The target is a DUF7716 domain-containing protein from Myxococcaceae.

Target sequence: MSEPRFETLGAVLKDIQNRNWLHSLYGATRPPWTADTLCVVLERDTYSEEVPEFARRHSLRDVLSVHQAQGIVENARRQLAEPGVDELVQAFNYYFKKDAFIRFTER

Starting nanobody binder, numbered sequentially along the chain: QVQLAESGGGLVQPGGSLRLSCSASGGTFRPSLMGWYRQAPGKQRELVASIFLNSDGFTNYADSVKGRFTISRDNVEKRVYLEMNNLKPEDTAVYYCNADRRPLFYWGQGTQVTVSS

Modelled complex:
């Protein structure tokens, strides 16, 4: 059996469209995060509110769902032809703080 | 205490239409993402459509329903709708409303949609 592993936020956002929408991003701290901030993508029980064992063991909290992160990245890609990891992280942090999508100005 | 209520399911002929409705209640609850999922017997629950309520109504659809289903919202009543047109037997399932708001998300009890002649 594979074990959950910590990943950087940047790596997760670049790969987010390949992740399962039923999962969530868990982290030790509240955003704002950086591209190098460690997080873990964990399956949560969609039929209960039980905290995944890995998250409980490492004192991690649910920050955003994969589905929300997918929307953040798709929204960024509708505004910018090729958003870099810094723009994706900026969009992630903005969404967490404002509960809204960031608006980019063309670079 | 968030509660989701689905309505609008039923029996319909192939090619027919149904409109599902979902309302969220629970005092000050304001979900930022709502959606419709479905589950046929023996299968996993799958995404049908989703809509972000905290922006311009950004939507997503499963490939199998694009062009036939439309998700929309009522900004005043905190309701989400799924307009289902040109229904096919493979659309038969229990349809669940979902609200996703950090750190929690919620499911409704489901409403049965049956497409049969």
């Amino acid at each position: 059996m594979s074990e959950p592993r910590f990943e950087t936020l940047g790596a997760v956002l670049k790969d987010i469209q390949n992740r399962n929408w039923l999962h969530s991003l868990y982290g030790a701290t509240r955003p704002p995060w950086t591209a190098d901030t460690l997080c873990v993508v964990l399956e949560r029980d969609t039929y209960s509110e039980e905290v995944p064992e890995f998250a409980r063991r490492h004192s991690l909290r649910d920050v955003l769902s994969v589905h929300q992160a997918q929307g953040i990245v798709e929204n960024a890609r509708r505004q910018l032809a090729e958003p870099g990891v810094d723009e994706l992280v900026q969009a992630f942090n903005y969404y967490f703080k404002k509960d809204a999508f960031i608006r980019f100005t063309e670079r | 205490q968030v509660q989701l209520a689905e309505s609008g399911g039923g029996l319909v002929q192939p090619g027919g239409s149904l409109r599902l409705s979902c309302s969220a209640s629970g005092g000050t609850f304001r979900p930022s993402l709502m959606g419709w999922y479905r589950q046929a017997p023996g299968k996993q629950r799958e995404l049908v459509a989703s809509i972000f309520l905290n922006s311009d109504g950004f939507t997503n659809y499963a490939d199998s329903v694009k062009g036939r289903f439309t998700i929309s919202r009522d900004n005043v009543e905190k309701r989400v709708y799924l307009e289902m047109n040109n229904l096919k037997p493979e659309d038969t399932a229990v349809y669940y409303c979902n609200a996703d708001r950090r750190p929690l998300f919620y499911w409704g009890q489901g409403t049965q949609v049956t497409v049969s002649s």

The structures and binding effects described here are model predictions, and experiments might show something different.

## Round 1: Phe52Leu + Asp56Pro

Phe52Leu + Asp56Pro, both in the binder's CDR2, is predicted to render the binder more potent. Phe52 lies against target Gln68, Gly71, Tyr95 and Phe101; the smaller leucine keeps Gln68 and Phe101 and picks up His67. Asp56 has no stable contact, whereas proline rests on target Phe101, a suitable partner for its nonpolar ring.

The pose also shifts. Binder Leu47 gains target Trp21 and Leu22, and Ser50 takes over from Tyr37 against Trp21, while binder Asn54 and Ser55 lose some packing. Neither change can be credited alone, and both go into the current lead.

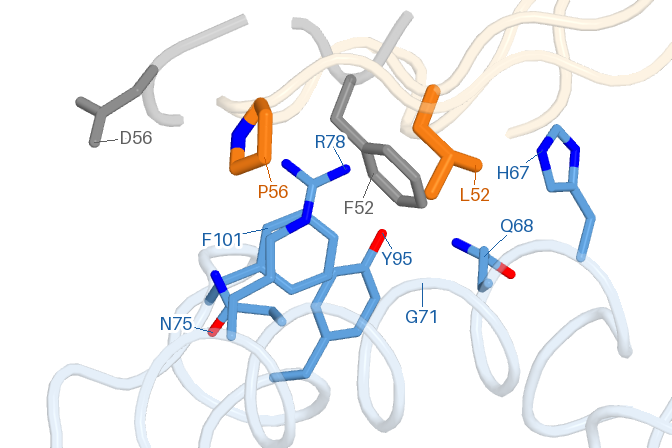
Phe52Leu + Asp56Pro near target His67, Gln68 and Phe101, with old side chains in gray, new ones in orange and target residues in blue. Only one of the repeated predictions is pictured each time, with dashes for its possible hydrogen bonds; the text goes by what most predictions agree on, which may be fewer bonds.

## Round 2: Phe58Tyr

The predicted consequence of Phe58Tyr is weakened binding. In CDR2, Phe58 covers Gly71, Glu74, Asn75 and Arg78 on a target helix, along with Phe101, and its backbone hydrogen-bonds to target His67. Tyrosine loses Arg78 and that bond. Although binder Trp107 gains target Thr46, binder Ser32 loses its hydrogen bond to target Asp99. The added hydroxyl may disturb how the ring sits, and Phe58 stays.

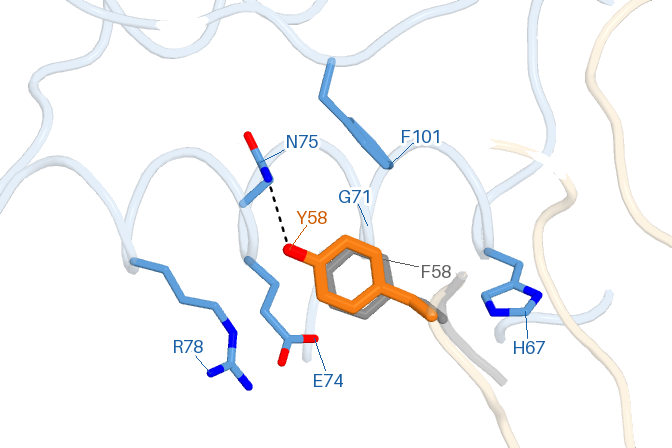
Phe58Tyr beside target Gly71, Glu74, Asn75, Arg78 and Phe101.

## Round 3: Phe58Trp

The Phe58Trp change seems to hurt badly in the predictions. The model cannot place this variant reliably, so there are no new contacts to compare. The larger double ring may not fit where phenylalanine lies between the target helix and Phe101.

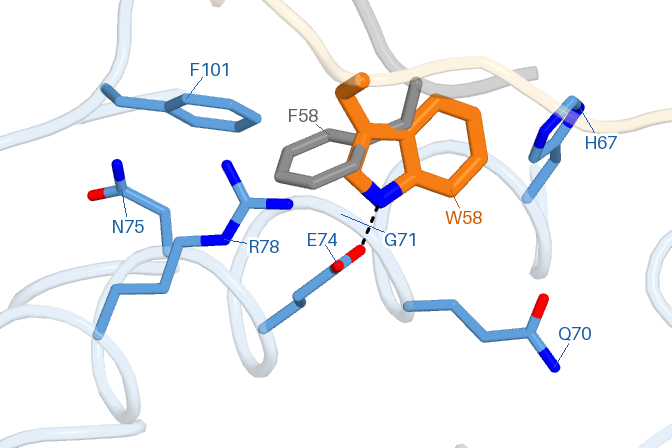
Phe58Trp with target Gly71, Glu74, Arg78 and Phe101.

## Round 4: Leu52Val

As far as predicted binding goes, Leu52Val is detrimental. Valine retains leucine's contacts with target His67, Gln68 and Phe101 and adds Tyr95, while binder Arg102 gains a hydrogen bond to the backbone of target Leu64. However, binder Phe58 moves off target Asn75, Arg78 and Phe101 toward His67 and Gln70. The shorter, branched side chain may cost more by unseating Phe58 than it gains locally, and Leu52 remains.

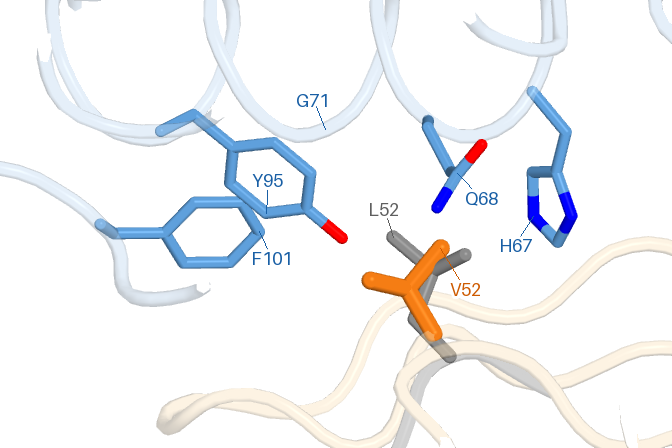
Leu52Val among target His67, Gln68, Tyr95 and Phe101.

## Round 5: Phe58Asp

Our model estimates that Phe58Asp diminishes binding. Aspartate keeps the backbone hydrogen bond to target His67 and forms a salt bridge with Arg78, but gives up all of the ring's packing. Binder Asn54 also loses its hydrogen bonds to target Tyr95 and Asp99, though Ser32 and Ser55 gain contacts. The charge pair apparently cannot replace a broad nonpolar face.

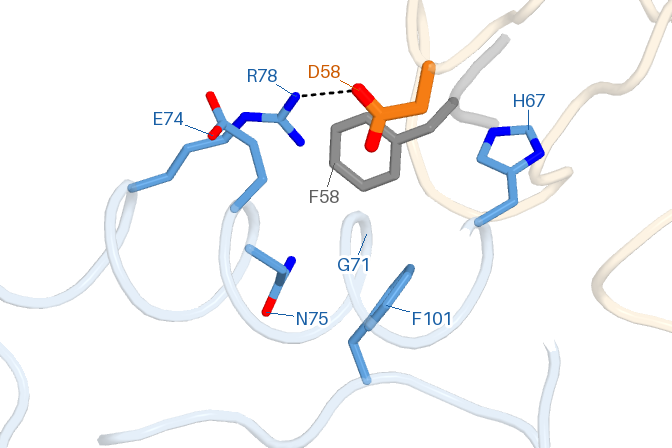
Phe58Asp near target His67, Glu74 and Arg78.

## Round 6: Pro56Ile

Pro56Ile is predicted to render the binder far less potent. Proline sits against target Phe101, whereas isoleucine only grazes Arg78, and binder Asn54 loses Phe101 too. Both side chains are nonpolar, so proline's compact shape or its restraint of the CDR2 backbone is probably what matters. Pro56 stays.

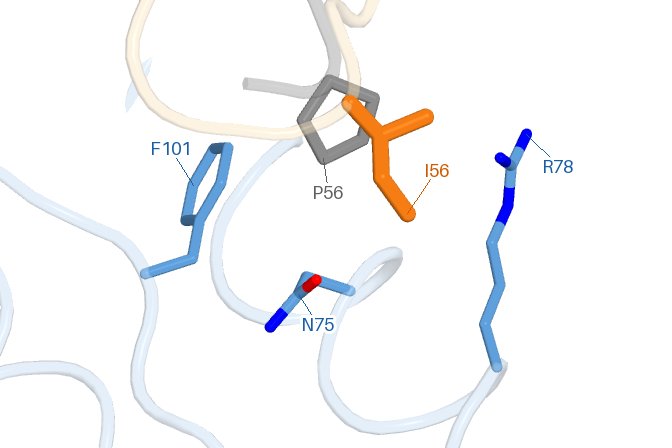
Pro56Ile beside target Asn75, Arg78 and Phe101.

## Round 7: Asp100Glu

The computed consequence of Asp100Glu is strengthened binding. In CDR3, Asp100 forms a salt bridge with target Arg44 in the starting design but has no stable contact in the current lead. Glutamate restores the bridge, presumably because its extra methylene carries the same charge far enough to suit the shifted pose. Binder Phe105 loses its packing against Arg44. Glu100 joins the current lead.

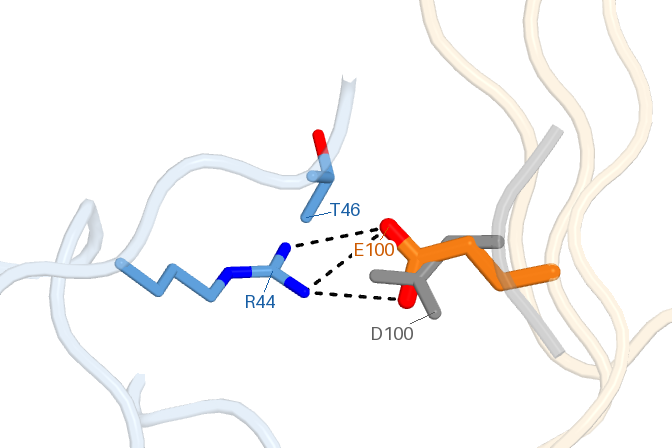
Asp100Glu near target Arg44 and Thr46.

## Round 8: Ile51Leu

The Ile51Leu change seems to hurt predicted binding. Both side chains at this CDR2 position only brush target His67, so the contacts do not explain the result. Isoleucine's branching near the backbone may help support the neighboring Ser50 and Leu52, and it is retained.

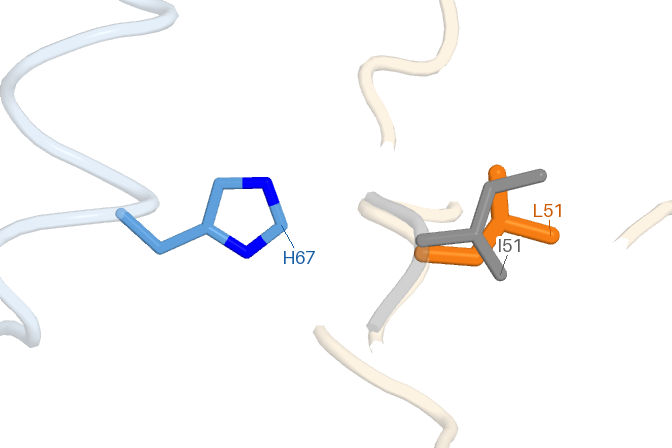
Ile51Leu with target His67.

## Round 9: Ile51Pro

For modelled binding, Ile51Pro is severely detrimental. Isoleucine has only its marginal contact with target His67, yet the proline variant yields no trustworthy bound arrangement. Proline lacks a backbone hydrogen-bond donor and restricts the chain, which could distort the start of CDR2.

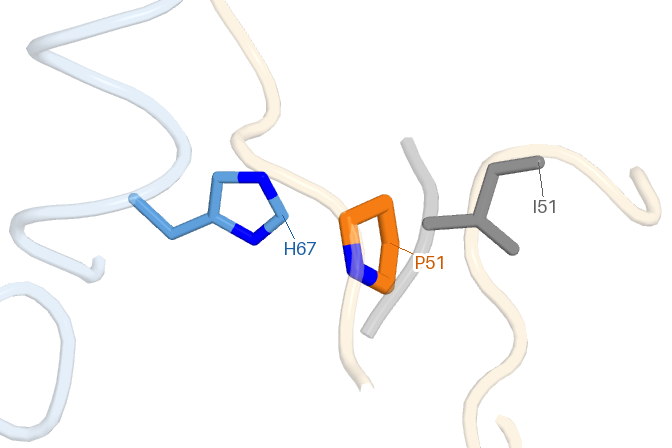
Ile51Pro, laid onto the earlier design's pose, with target His67.

## Round 10: Leu33Val

Our model estimates that Leu33Val leaves binding about the same. In CDR1, leucine and valine both rest against target Gln68, suggesting that a shorter aliphatic side chain is enough for this contact. With no clear gain, the current lead keeps Leu33.

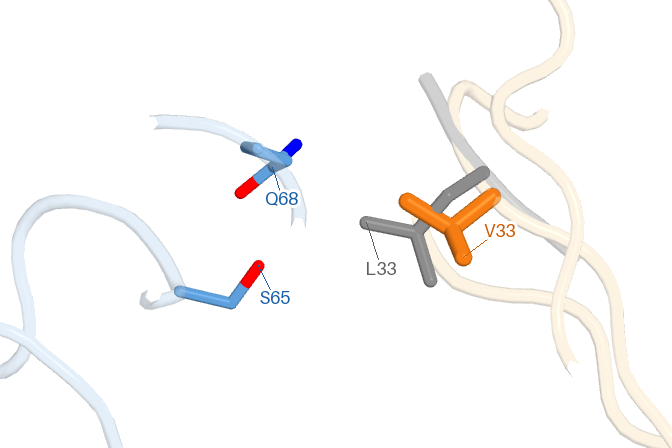
Leu33Val beside target Ser65 and Gln68.

## Round 11: Phe58Asn

Phe58Asn is expected to render the binder much less potent. Asparagine trades the ring's packing and the backbone bond to target His67 for a hydrogen bond to Glu74. Binder Ser55 gains target Phe101, but the salt bridge between binder Arg101 and target Asp99 disappears. As with aspartate, a small polar group seems a poor substitute for the ring.

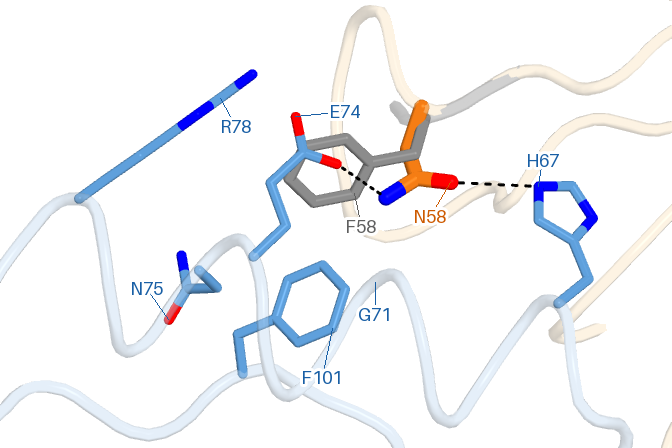
Phe58Asn near target His67, Glu74 and Arg78.

## Round 12: Phe58Met

The modelled consequence of Phe58Met is greatly weakened binding. The model finds no dependable placement for this variant, leaving its contacts unknown. Methionine is nonpolar but flexible, so the result suggests that this patch needs phenylalanine's flat, rigid shape as well as its hydrophobicity.

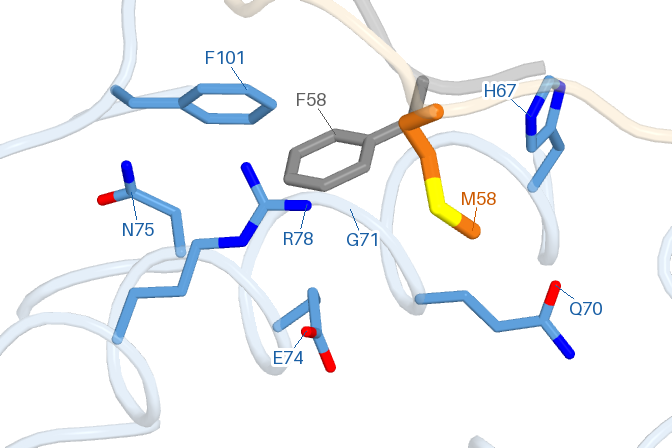
Phe58Met with target Gly71, Glu74, Arg78 and Phe101.

## Round 13: Arg102Tyr + Phe105Leu

The Arg102Tyr + Phe105Leu pair in CDR3 seems to hurt considerably, according to the model. Arg102 lies along target Asp62 and Leu64, forming a salt bridge with Asp62 and a hydrogen bond to Gln68, though it is close to the like charge of Arg44. Tyrosine removes that repulsion but also both polar links, instead hydrogen-bonding to the Asp62 backbone and touching Asp62, Val63 and Phe96.

At position 105, phenylalanine's contact with target Thr46 gives way to leucine's with Glu49. The lost salt bridge may matter, but the two effects cannot be separated, and neither change is kept.

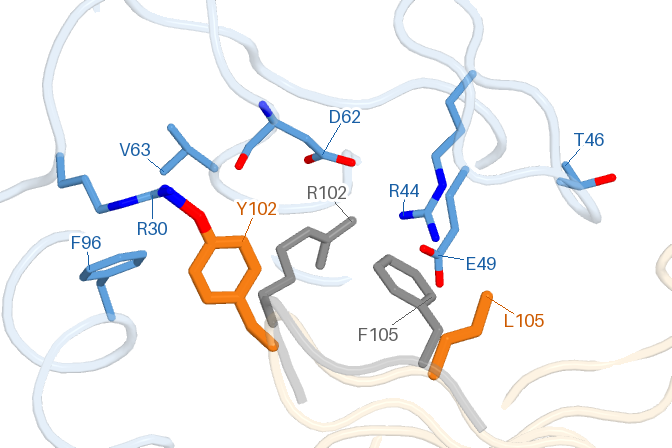
Arg102Tyr + Phe105Leu among target Arg44, Thr46, Glu49, Asp62, Val63 and Phe96.

## Round 14: Asn54Ser

As far as computed binding goes, Asn54Ser is beneficial. In CDR2, Asn54 hydrogen-bonds to target Tyr95 and the Asp99 backbone, and lies against Tyr95 and Phe101. Serine keeps the Asp99 bond and the Phe101 contact but lets go of Tyr95. Binder Arg102 gains target Val63, while binder Phe58 loses its backbone bond to target His67.

These contacts do not readily explain the gain, though a smaller polar side chain may fit more easily against the target loop. Ser54 enters the current lead.

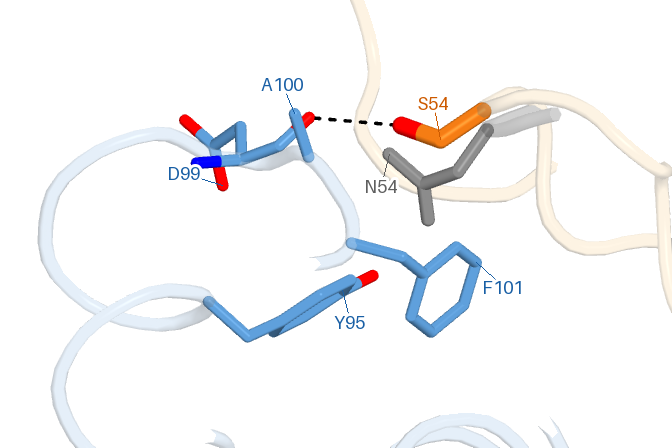
Asn54Ser beside target Tyr95, Asp99, Ala100 and Phe101.

## Round 15: Leu33His

Our model estimates that Leu33His sharply diminishes binding. Leucine rests on target Gln68, whereas histidine makes only glancing contact with Arg44, His67 and Gln68. Binder Ser32 loses its hydrogen bond to target Asp99, and binder Phe58 slides from target Asn75 and Arg78 toward His67 and Gln70, much as in round 4. The polar ring appears to unsettle both CDR1 and CDR2, so Leu33 stays.

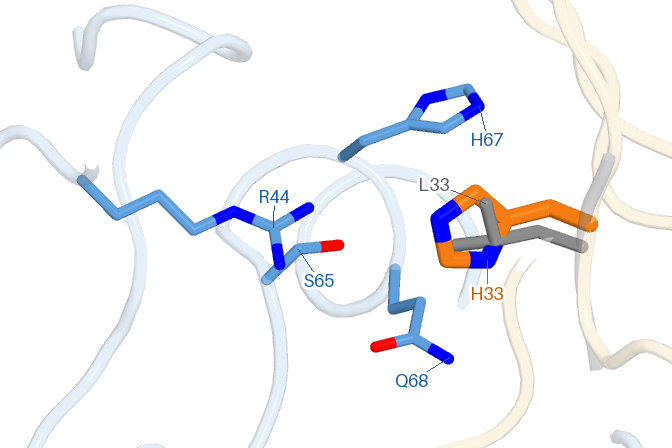
Leu33His among target Arg44, Ser65, His67 and Gln68.

## Round 16: Leu33Pro

Leu33Pro is predicted to render the binder far less potent. Proline still touches target Gln68, as leucine does, but target Asp99 loses both its hydrogen bond from binder Ser32 and its salt bridge with binder Arg101. Since valine is tolerated here, the likelier cause is proline's constraint on the backbone rather than its smaller size.

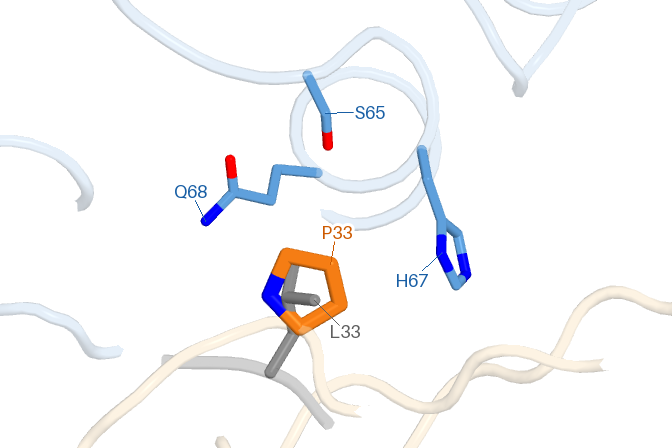
Leu33Pro near target Ser65, His67 and Gln68.

## Round 17: Phe105Asp

The predicted consequence of Phe105Asp is weakened binding. In the current lead, Phe105 has only a faint contact with target Arg44. Aspartate forms no salt bridge with that arginine and instead sits near target Glu49, where the like charges probably repel. Phe105 is retained.

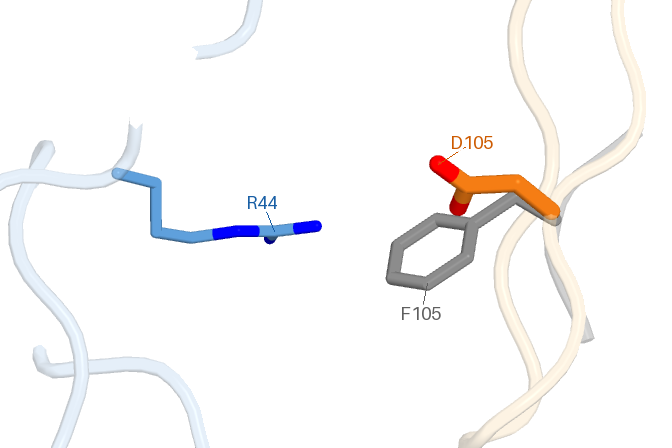
Phe105Asp with target Arg44.

## What the predictions favor

The best design is the lead from round 14, carrying Phe52Leu + Asn54Ser + Asp56Pro + Asp100Glu. It is predicted to bind far better than the starting nanobody, with moderate confidence in the modelled interface.

Final sequence: QVQLAESGGGLVQPGGSLRLSCSASGGTFRPSLMGWYRQAPGKQRELVASILLSSPGFTNYADSVKGRFTISRDNVEKRVYLEMNNLKPEDTAVYYCNAERRPLFYWGQGTQVTVSS

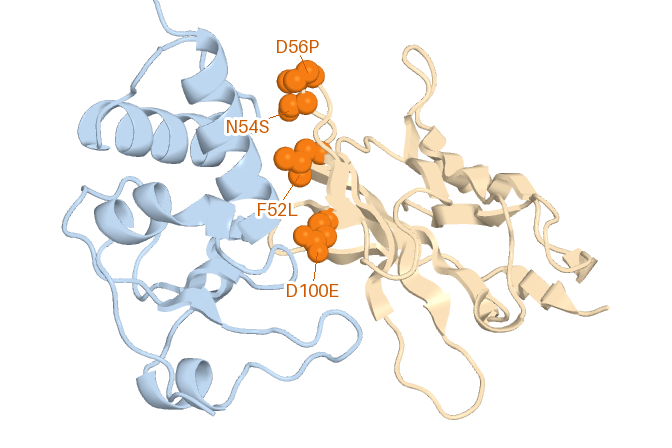
The final complex, with the target in pale blue, the binder in pale orange and side chains that differ from the start as orange spheres.

The predictions favor a closely fitted CDR2 against the target's His67 to Arg78 helix and the loop bearing Phe101. Binder position 58 wants phenylalanine, which outperforms larger aromatic, flexible and polar replacements. Around it, the preferences are leucine at 52 against target His67 and Gln68, a small hydrogen-bonding serine at 54, proline at 56 against target Phe101, and isoleucine at 51, probably as support. In CDR1, position 33 suits leucine or valine against target Gln68.

Polar contacts complement this packing. Binder position 100 favors an acid long enough to reach target Arg44, while binder Ser32 and Arg101 hold target Asp99, and Arg102 lies along target Val63 and Leu64. The framework adds contacts that no round tests directly: Leu47 and Asn60 meet target Trp21, Tyr37 bonds to Thr46, and Arg45 and Trp107 touch Tyr47.

The predictions argue against proline at binder positions 33 or 51, histidine at 33, aspartate at 105 near target Glu49, and changes that pull Phe58 away from target Asn75 and Arg78 or loosen the hold on target Asp99.